Engineer: What is the target?

Analyst: It is a bacterial KilA-N DNA-binding domain-containing protein, or possibly one domain of it. The site is a mostly helical surface with both hydrophobic and charged side chains. All structures and outcomes here are computed predictions, untested by experiment.

Engineer: The target sequence is: MGDVVNNPDYFENLKDLIVELRGQRVLLDADVAKIYGVETKRINEAVKNNPDKFPAGYIIDLDKAEWDGLKSKFSTSTKGGKVKLPSAFPEKGLYMLATILKSPQAVQATLAIIETFSKS

The starting 67-residue minibinder is: SLEETVERFARGLGAGEDDEETRAVLRQIVARPGIRRKVLELAREMPEAFRFAFAAYRMKWREEQAQ

This is the structural model for those sequences.
Amino acid sequence: MGDVVNNPDYFENLKDLIVELRGQRVLLDADVAKIYGVETKRINEAVKNNPDKFPAGYIIDLDKAEWDGLKSKFSTSTKGGKVKLPSAFPEKGLYMLATILKSPQAVQATLAIIETFSKS
Amino acid sequence: SLEETVERFARGLGAGEDDEETRAVLRQIVARPGIRRKVLELAREMPEAFRFAFAAYRMKWREEQAQ
């Protein structure tokens, strides 16, 4: 509500969320959910309900080795257990998600994504 | 030219000859080379995403005009 006015650069850290997988800059599903202001399950449902909108190059399903490698880069460890491997979204997948979700934050996020990814 | 590019996008968006708002927004987008490249790619490859991105830039432009 007033947060946008009092925090005009709240997407400035978007570049810090980008990881590189298979030579592509991507965002993990949990980070995308935060950026779009939705729960991660809504991200997963958007993909599941719209498989024709996520062809090759729009989504990456991480394998265990990739996920383990990313976890070693984060200082945070999680308690062991049955954890589903995350998905990650290259730039095109992010734009497709925004068109499906249409959340209030998707508008600001789309601008931030274009600005961030326009920097080669 | 930039004006030719703006007119092509305006027609693709259905803008009439008197739609100066759409053209003003497009000029801001096209004037920045990195943004222009991304938006051109979207328009070619993902027309639905292009329309959403344009609407986002138009909303930002309208907010700037209201200040």
């Amino acid at each position: 509500m007033g947060d946008v006015v009092n925090n005009p650069d709240y997407f400035e850290n978007l570049k810090d969320l980008i990881v590189e997988l298979r030579g592509q800059r991507v965002l993990l599903d949990a980070d995308v959910a935060k950026i779009y202001g939705v729960e991660t399950k809504r991200i997963n449902e958007a993909v599941k309900n719209n498989p024709d909108k996520f062809p090759a190059g729009y989504i990456i399903d991480l394998d265990k080795a990739e996920w383990d490698g990313l976890k070693s880069k984060f200082s945070t460890s999680t308690k062991g257990g049955k954890v589903k491997l995350p998905s990650a979204f290259p730039e095109k997948g992010l734009y497709m998600l925004a068109t499906i979700l249409k959340s209030p934050q998707a508008v600001q996020a789309t601008l931030a994504i274009i600005e961030t990814f326009s920097k080669s | 030219s930039l004006e030719e590019t703006v007119e092509r996008f305006a027609r693709g968006l259905g803008a009439g000859e008197d739609d100066e708002e759409t053209r003003a927004v497009l000029r801001q987008i096209v004037a920045r080379p990195g943004i222009r490249r991304k938006v051109l790619e979207l328009a070619r490859e993902m027309p639905e995403a292009f329309r959403f991105a344009f609407a986002a830039y138009r909303m930002k432009w309208r907010e700037e005009q209201a200040q």

How do they meet?

Analyst: Binder helix 3 and its flanking loops lie against target residues including Glu91, Lys92, Tyr95 and Ile114. Binder helix 4 covers Ala98, Val107, Leu111 and their neighbors.

Engineer: What does M46R+A56E do to the binder?

Analyst: Met46, in a loop, rests against the target's Tyr58, Lys92, Tyr95 and Met96, while Ala56 in helix 4 meets Val107 and Leu111. The pair is expected to hurt greatly, and no reliable pose emerges. Both substitutions put charge against largely hydrophobic surfaces, so either could be responsible.

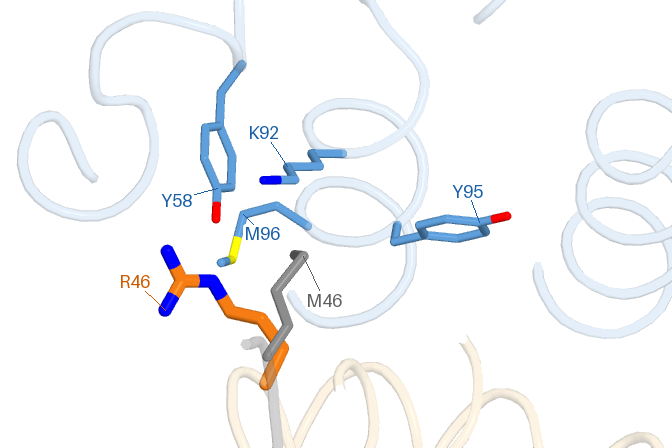
M46R is overlaid on the parent's pose near target Tyr58, Lys92, Tyr95 and Met96, with the old side chain gray, the new one orange and target residues blue. These views use one predicted model apiece and draw its polar contacts as dashes; only those that persist from model to model count as bonds in the text.

Engineer: What about R37H+A49K?

Analyst: Arg37 in helix 3 grazes target Ser118, and Ala49 in helix 4 lightly touches Tyr95 and Thr99. Predicted binding is much weaker, with the binder's placement uncertain. A long, charged lysine may fit poorly beside Tyr95, though the histidine could also contribute.

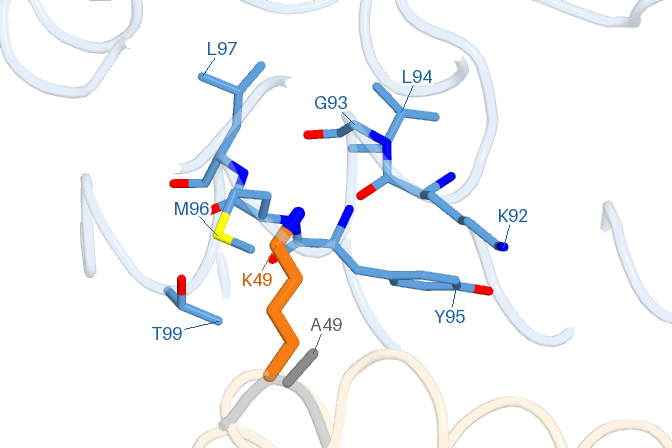
A49K is overlaid on the parent's pose near target Lys92, Tyr95, Met96 and Thr99.

Engineer: And A53S+A56I, both in helix 4?

Analyst: Ala53 just reaches target Thr110 and Ile114, and Ala56 sits against Val107 and Leu111. This variant is predicted to destabilize the complex severely, leaving no dependable pose. Isoleucine may be too bulky for a close approach, or serine too polar for its surroundings.

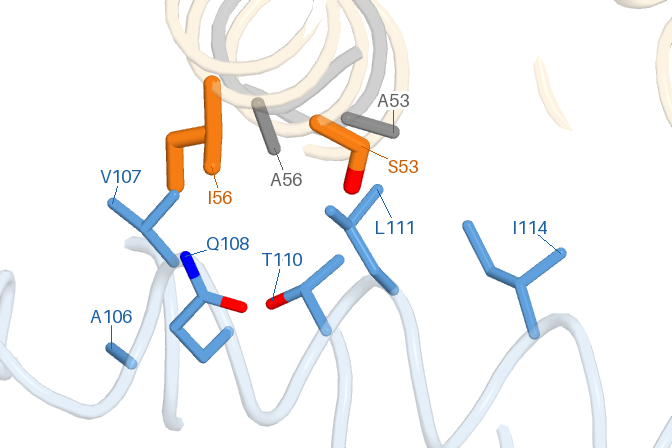
A53S+A56I is overlaid on the parent's pose near target Val107, Thr110, Leu111 and Ile114.

Engineer: How does R32E+A53G fare?

Analyst: Arg32, in a loop, forms a salt bridge with target Glu115, and Ala53 has its light contact with Thr110 and Ile114. Predicted binding is far weaker, and the pose is unresolved. Glutamate could repel Glu115, while glycine could loosen helix 4.

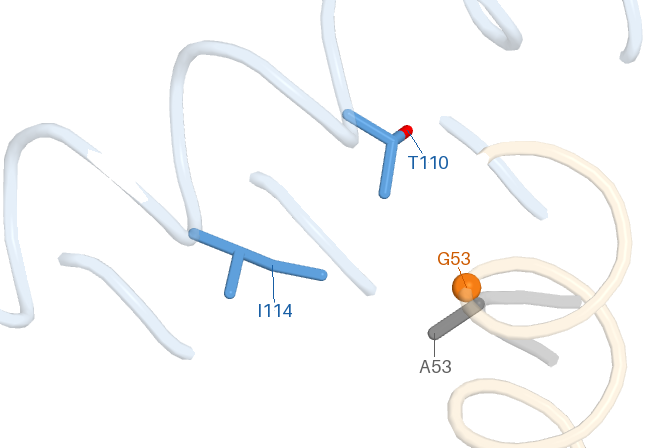
A53G is shown with target Thr110 and Ile114.

Engineer: What happens with G34W+K60M?

Analyst: Gly34 in helix 3 skims target Ser118, and Lys60 in helix 4 lies against Leu111. The substitutions are expected to hurt considerably. Trp34 packs against Ser118 and Lys119, and Met60 keeps the Leu111 contact, but binder Lys38 loses target Phe117. The large ring may displace helix 3, although its effect is not isolated.

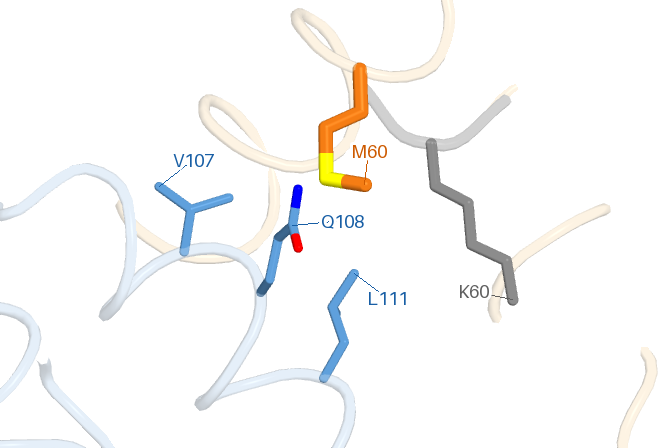
K60M is shown with target Val107, Gln108 and Leu111.

Engineer: What about R37K+E48L?

Analyst: Arg37 has only its glancing contact with target Ser118, and Glu48 in helix 4 rests on Thr99. Predicted binding weakens sharply, with no trustworthy pose. Since lysine preserves the charge at 37, losing the acid near target Lys53 seems the likelier cause.

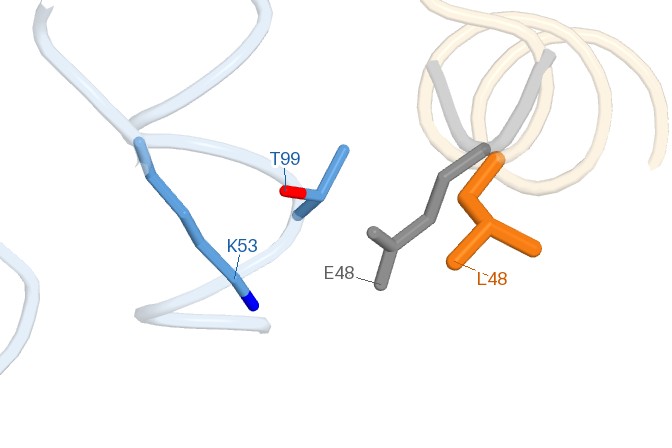
E48L is overlaid on the parent's pose near target Lys53 and Thr99.

Engineer: And E48L+A53I?

Analyst: Glu48 contacts target Thr99, while Ala53 brushes Thr110 and Ile114. This is predicted to destabilize the complex greatly, again without a settled pose. Both E48L variants fare badly, but so do those with serine, glycine or isoleucine at 53. That position may need something small and helix-friendly.

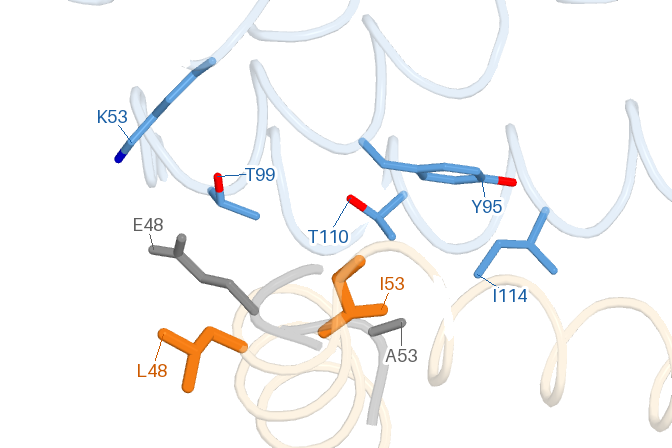
E48L+A53I is overlaid on the parent's pose near target Lys53, Tyr95, Thr99, Thr110 and Ile114.

Engineer: What does L42F+M46F do?

Analyst: Leu42 in helix 3 leans on target Tyr95, which Met46 also touches, along with Tyr58, Lys92 and Met96. The pair is expected to hurt badly, and the binder cannot be placed reliably. Two rigid rings may crowd Tyr95 where leucine and methionine can adapt.

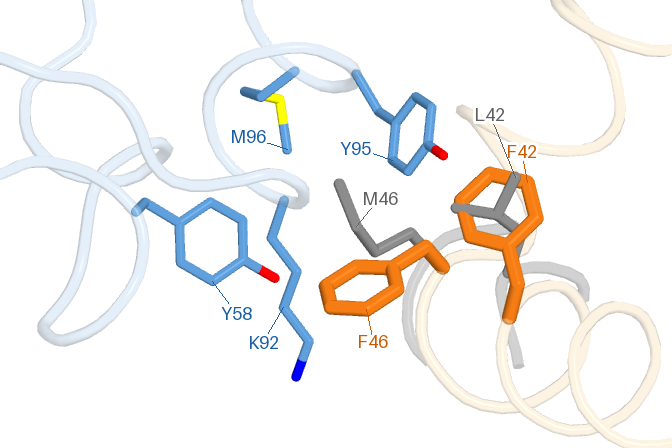
L42F+M46F is overlaid on the parent's pose near target Tyr58, Lys92, Tyr95 and Met96.

Engineer: How about M46D+F52V?

Analyst: Met46 covers the target patch around Tyr58 and Tyr95. Phe52 in helix 4 nestles among Ala98, Ala106, Val107 and Thr110. Predicted binding is much weaker. Asp46 hydrogen-bonds to Tyr58, Val52 packs only against Thr99, and binder Lys38 loses Phe117. One hydrogen bond probably cannot repay so much lost hydrophobic packing.

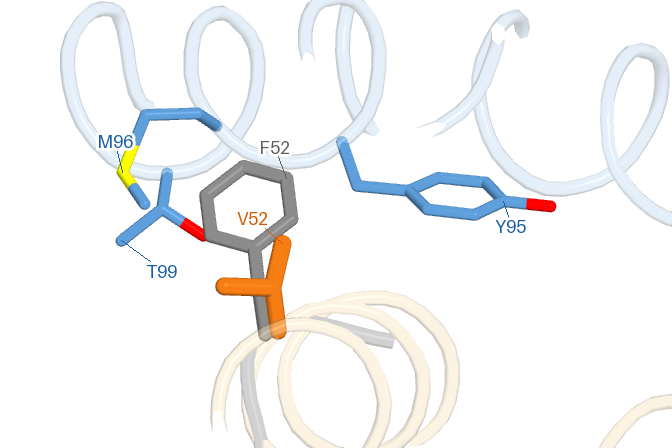
F52V is shown near target Tyr95, Met96 and Thr99, with the parent overlaid on the variant's pose.

Engineer: What about F9L+A55E?

Analyst: Neither Phe9 in helix 1 nor Ala55 in helix 4 touches the target consistently. The variant is predicted to stabilize the complex and becomes the parent sequence. The new residues also lack steady contacts, but binder Glu48 gains a salt bridge with target Lys53. A subtle shift in the binder's helices might explain this, though neither substitution can be credited alone.

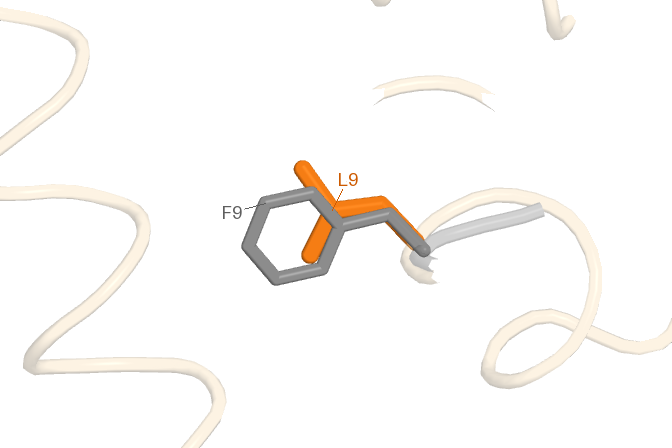
F9L is shown, with no target residue close enough to draw.

Engineer: From that parent, what does E45T+F52L do?

Analyst: Glu45 in helix 3 forms a salt bridge with target Lys92, and Phe52 now contacts Ala98, Lys102, Ala106, Val107 and Thr110. Predicted binding is weaker. Thr45 has no steady partner, and Leu52 rests only on Thr99. Binder Tyr57 gains a hydrogen bond to Glu115, but Met46 loses Lys92, Glu48 loses Lys53, and Lys60 loses Leu111. Like valine, leucine seems unable to fill the ring's place.

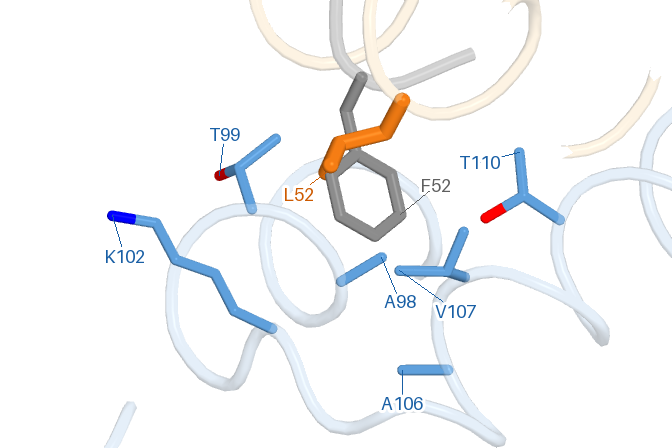
F52L is shown with target Ala98, Thr99, Lys102, Ala106, Val107 and Thr110.

Engineer: And R32S+M59L?

Analyst: Arg32 pairs with target Glu115 but also sits near the like-charged Lys119. Met59 in helix 4 contacts Val107. Predicted binding is essentially unchanged, so the parent sequence stays. Ser32 makes no lasting contact, and Leu59 only grazes Val107. The salt bridge appears dispensable, perhaps because repulsion from Lys119 offsets it.

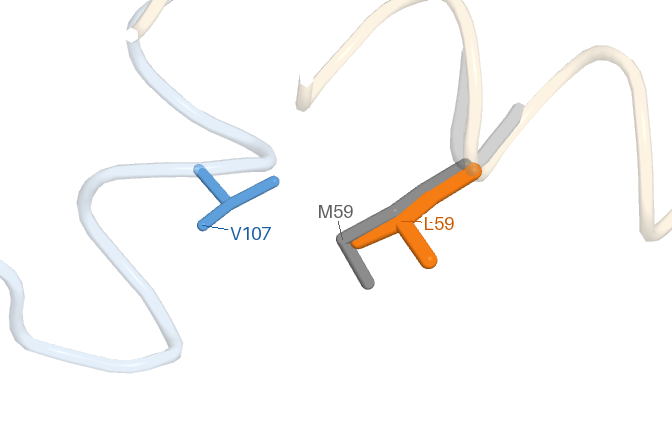
M59L is shown with target Val107.

Engineer: What happens with A10R+V39M?

Analyst: Ala10 in helix 1 and Val39 in helix 3 have no steady target contacts. The pair is expected to help, and joins F9L+A55E in the parent sequence. Arg10 makes no regular contact, Met39 just reaches target Ile114, and binder Phe52 loses Thr110. Methionine may extend the hydrophobic interface, but so light a touch hardly explains the result.

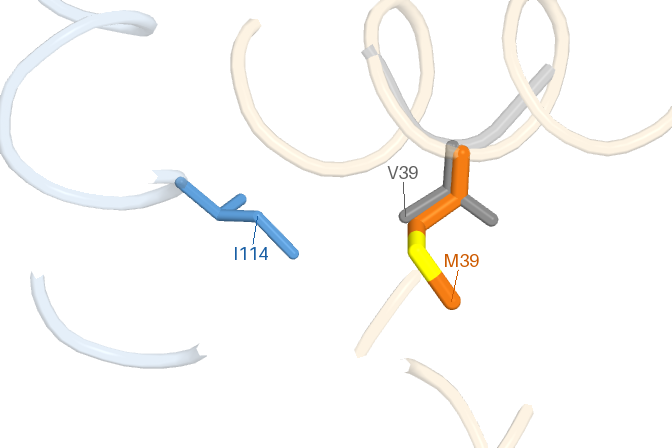
V39M is shown with target Ile114.

Engineer: How does L42F+K60E fare on that parent?

Analyst: Leu42 rests on target Tyr95, and Lys60 on Leu111. A large destabilization of the complex is predicted. Phe42 reaches both Tyr95 and Ile114, and Phe52 adds Thr99 and Thr110, but Glu60 scarcely meets Leu111. Binder Lys38 loses Phe117, while Ala56 and Met59 lose Val107. The added ring may wedge the surfaces apart, consistent with the earlier L42F variant, though glutamate could share the blame.

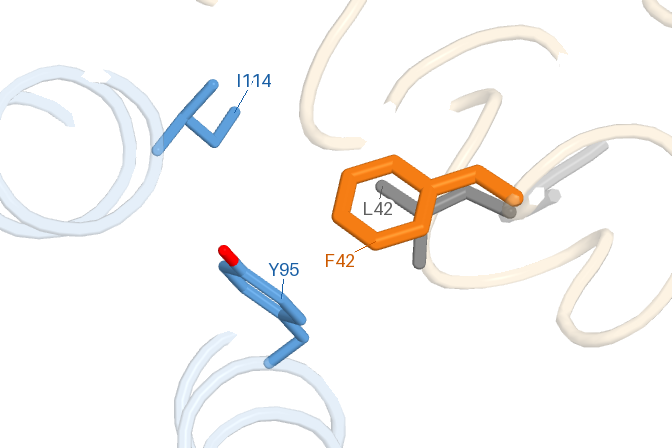
L42F is shown with target Tyr95 and Ile114.

Engineer: What about R32N+A56M?

Analyst: Arg32 bridges to target Glu115, and Ala56 fits against Val107 and Leu111. This is expected to hurt substantially. Asn32 has no steady partner, while Met56 keeps both contacts. Binder Phe52 trades Ala106 for Thr110, and Met59 loses Val107. Since the salt bridge seemed dispensable with serine, bulk at 56 is the likelier problem, which also fits the glutamate and isoleucine variants there.

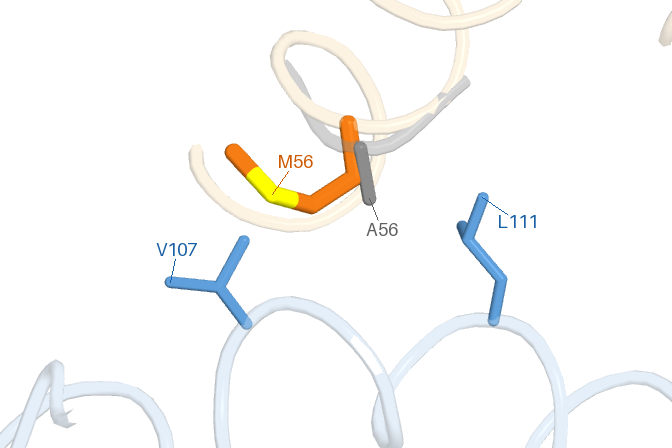
A56M is shown with target Val107 and Leu111.

Engineer: And E45L+A49F?

Analyst: Glu45 pairs with target Lys92, and Ala49 now packs against Tyr95. Predicted binding is far weaker. Leu45 has no steady contact, whereas Phe49 reaches Tyr95, Ala98, Thr110 and Ile114, and Glu48 gains a salt bridge with Lys102. However, binder Lys38 loses Phe117, Met46 loses Tyr58, and Phe52 loses Ala98. The ring may unseat its neighbors, and losing the Lys92 bridge could add to the cost.

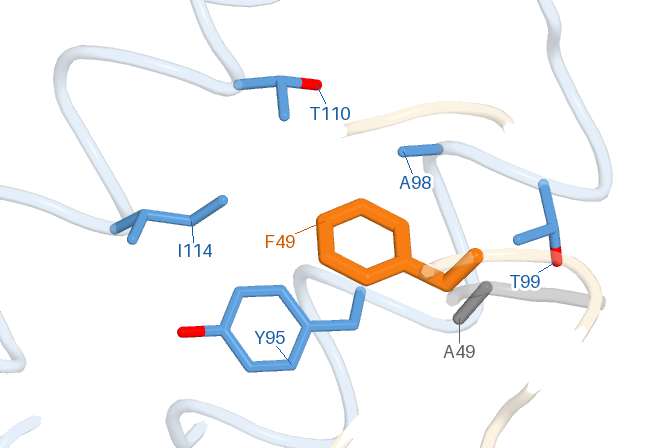
A49F is shown with target Tyr95, Ala98, Thr99, Thr110 and Ile114.

Engineer: What does K38H+M46L do?

Analyst: Lys38 in helix 3 lies along target Glu91, Ile114, Phe117 and Ser118, forming a salt bridge with Glu91. Met46 touches Tyr58, Lys92, Tyr95 and Met96. The variant is predicted to destabilize the complex strongly. His38 hydrogen-bonds to Glu91 and Tyr95 and keeps Ile114 and Ser118, but loses the salt bridge and Phe117. Leu46 loses Tyr95, while Phe52 adds Thr99 and Thr110. Both positions probably benefit from a long, flexible side chain.

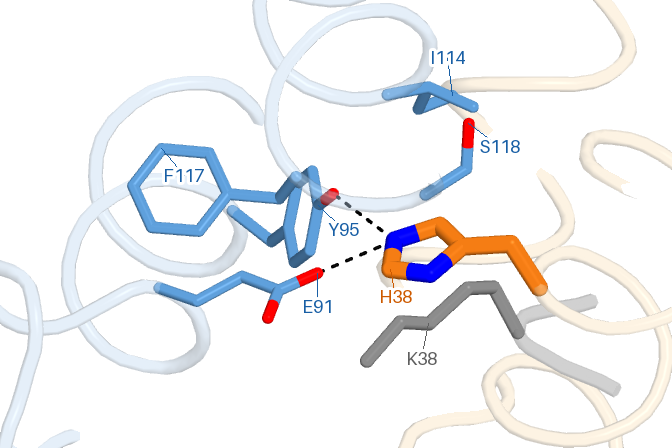
K38H is shown with target Glu91, Tyr95, Ile114, Phe117 and Ser118.

Engineer: Which design comes out best overall?

Analyst: The one carrying F9L+A10R+V39M+A55E. Its interface is confidently modelled, and its predicted binding is much stronger than the starting design's, although none of the four positions began with a steady target contact.

Its sequence is: SLEETVERLRRGLGAGEDDEETRAVLRQIVARPGIRRKMLELAREMPEAFRFAFEAYRMKWREEQAQ

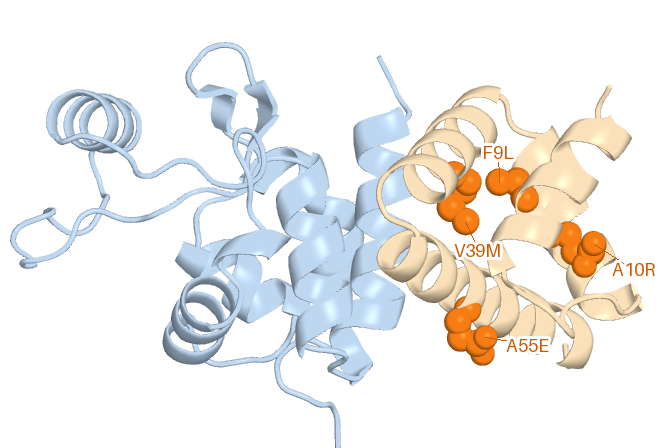
The final complex is shown with the target pale blue, the binder pale orange and the substituted side chains as orange spheres.

Engineer: So what does this target want from a binder?

Analyst: The predictions favor an aromatic ring at binder position 52, among target Ala98, Lys102, Ala106 and Val107, and a flexible methionine at 46, against Tyr58, Lys92, Tyr95 and Met96. They favor leucine at 42 beside Tyr95, and alanine at 49, 53 and 56, where space appears tight. Binder Ile35, Tyr57, Met59 and Lys60 complete the packing over Val107, Leu111 and Ile114.

Among charged residues, they favor Lys38 reaching target Glu91 and Phe117, with Glu45 and Glu48 facing Lys92 and Lys53. The bridge from binder Arg32 to Glu115 looks optional.

They argue against charge on the hydrophobic patches, a smaller side chain at 52, and added bulk at 42, 49 or 56, even when it makes new contacts. Because every variant carries paired substitutions, these preferences are inferences. Overall, the predictions favor preserving the central contacts and varying the positions around them.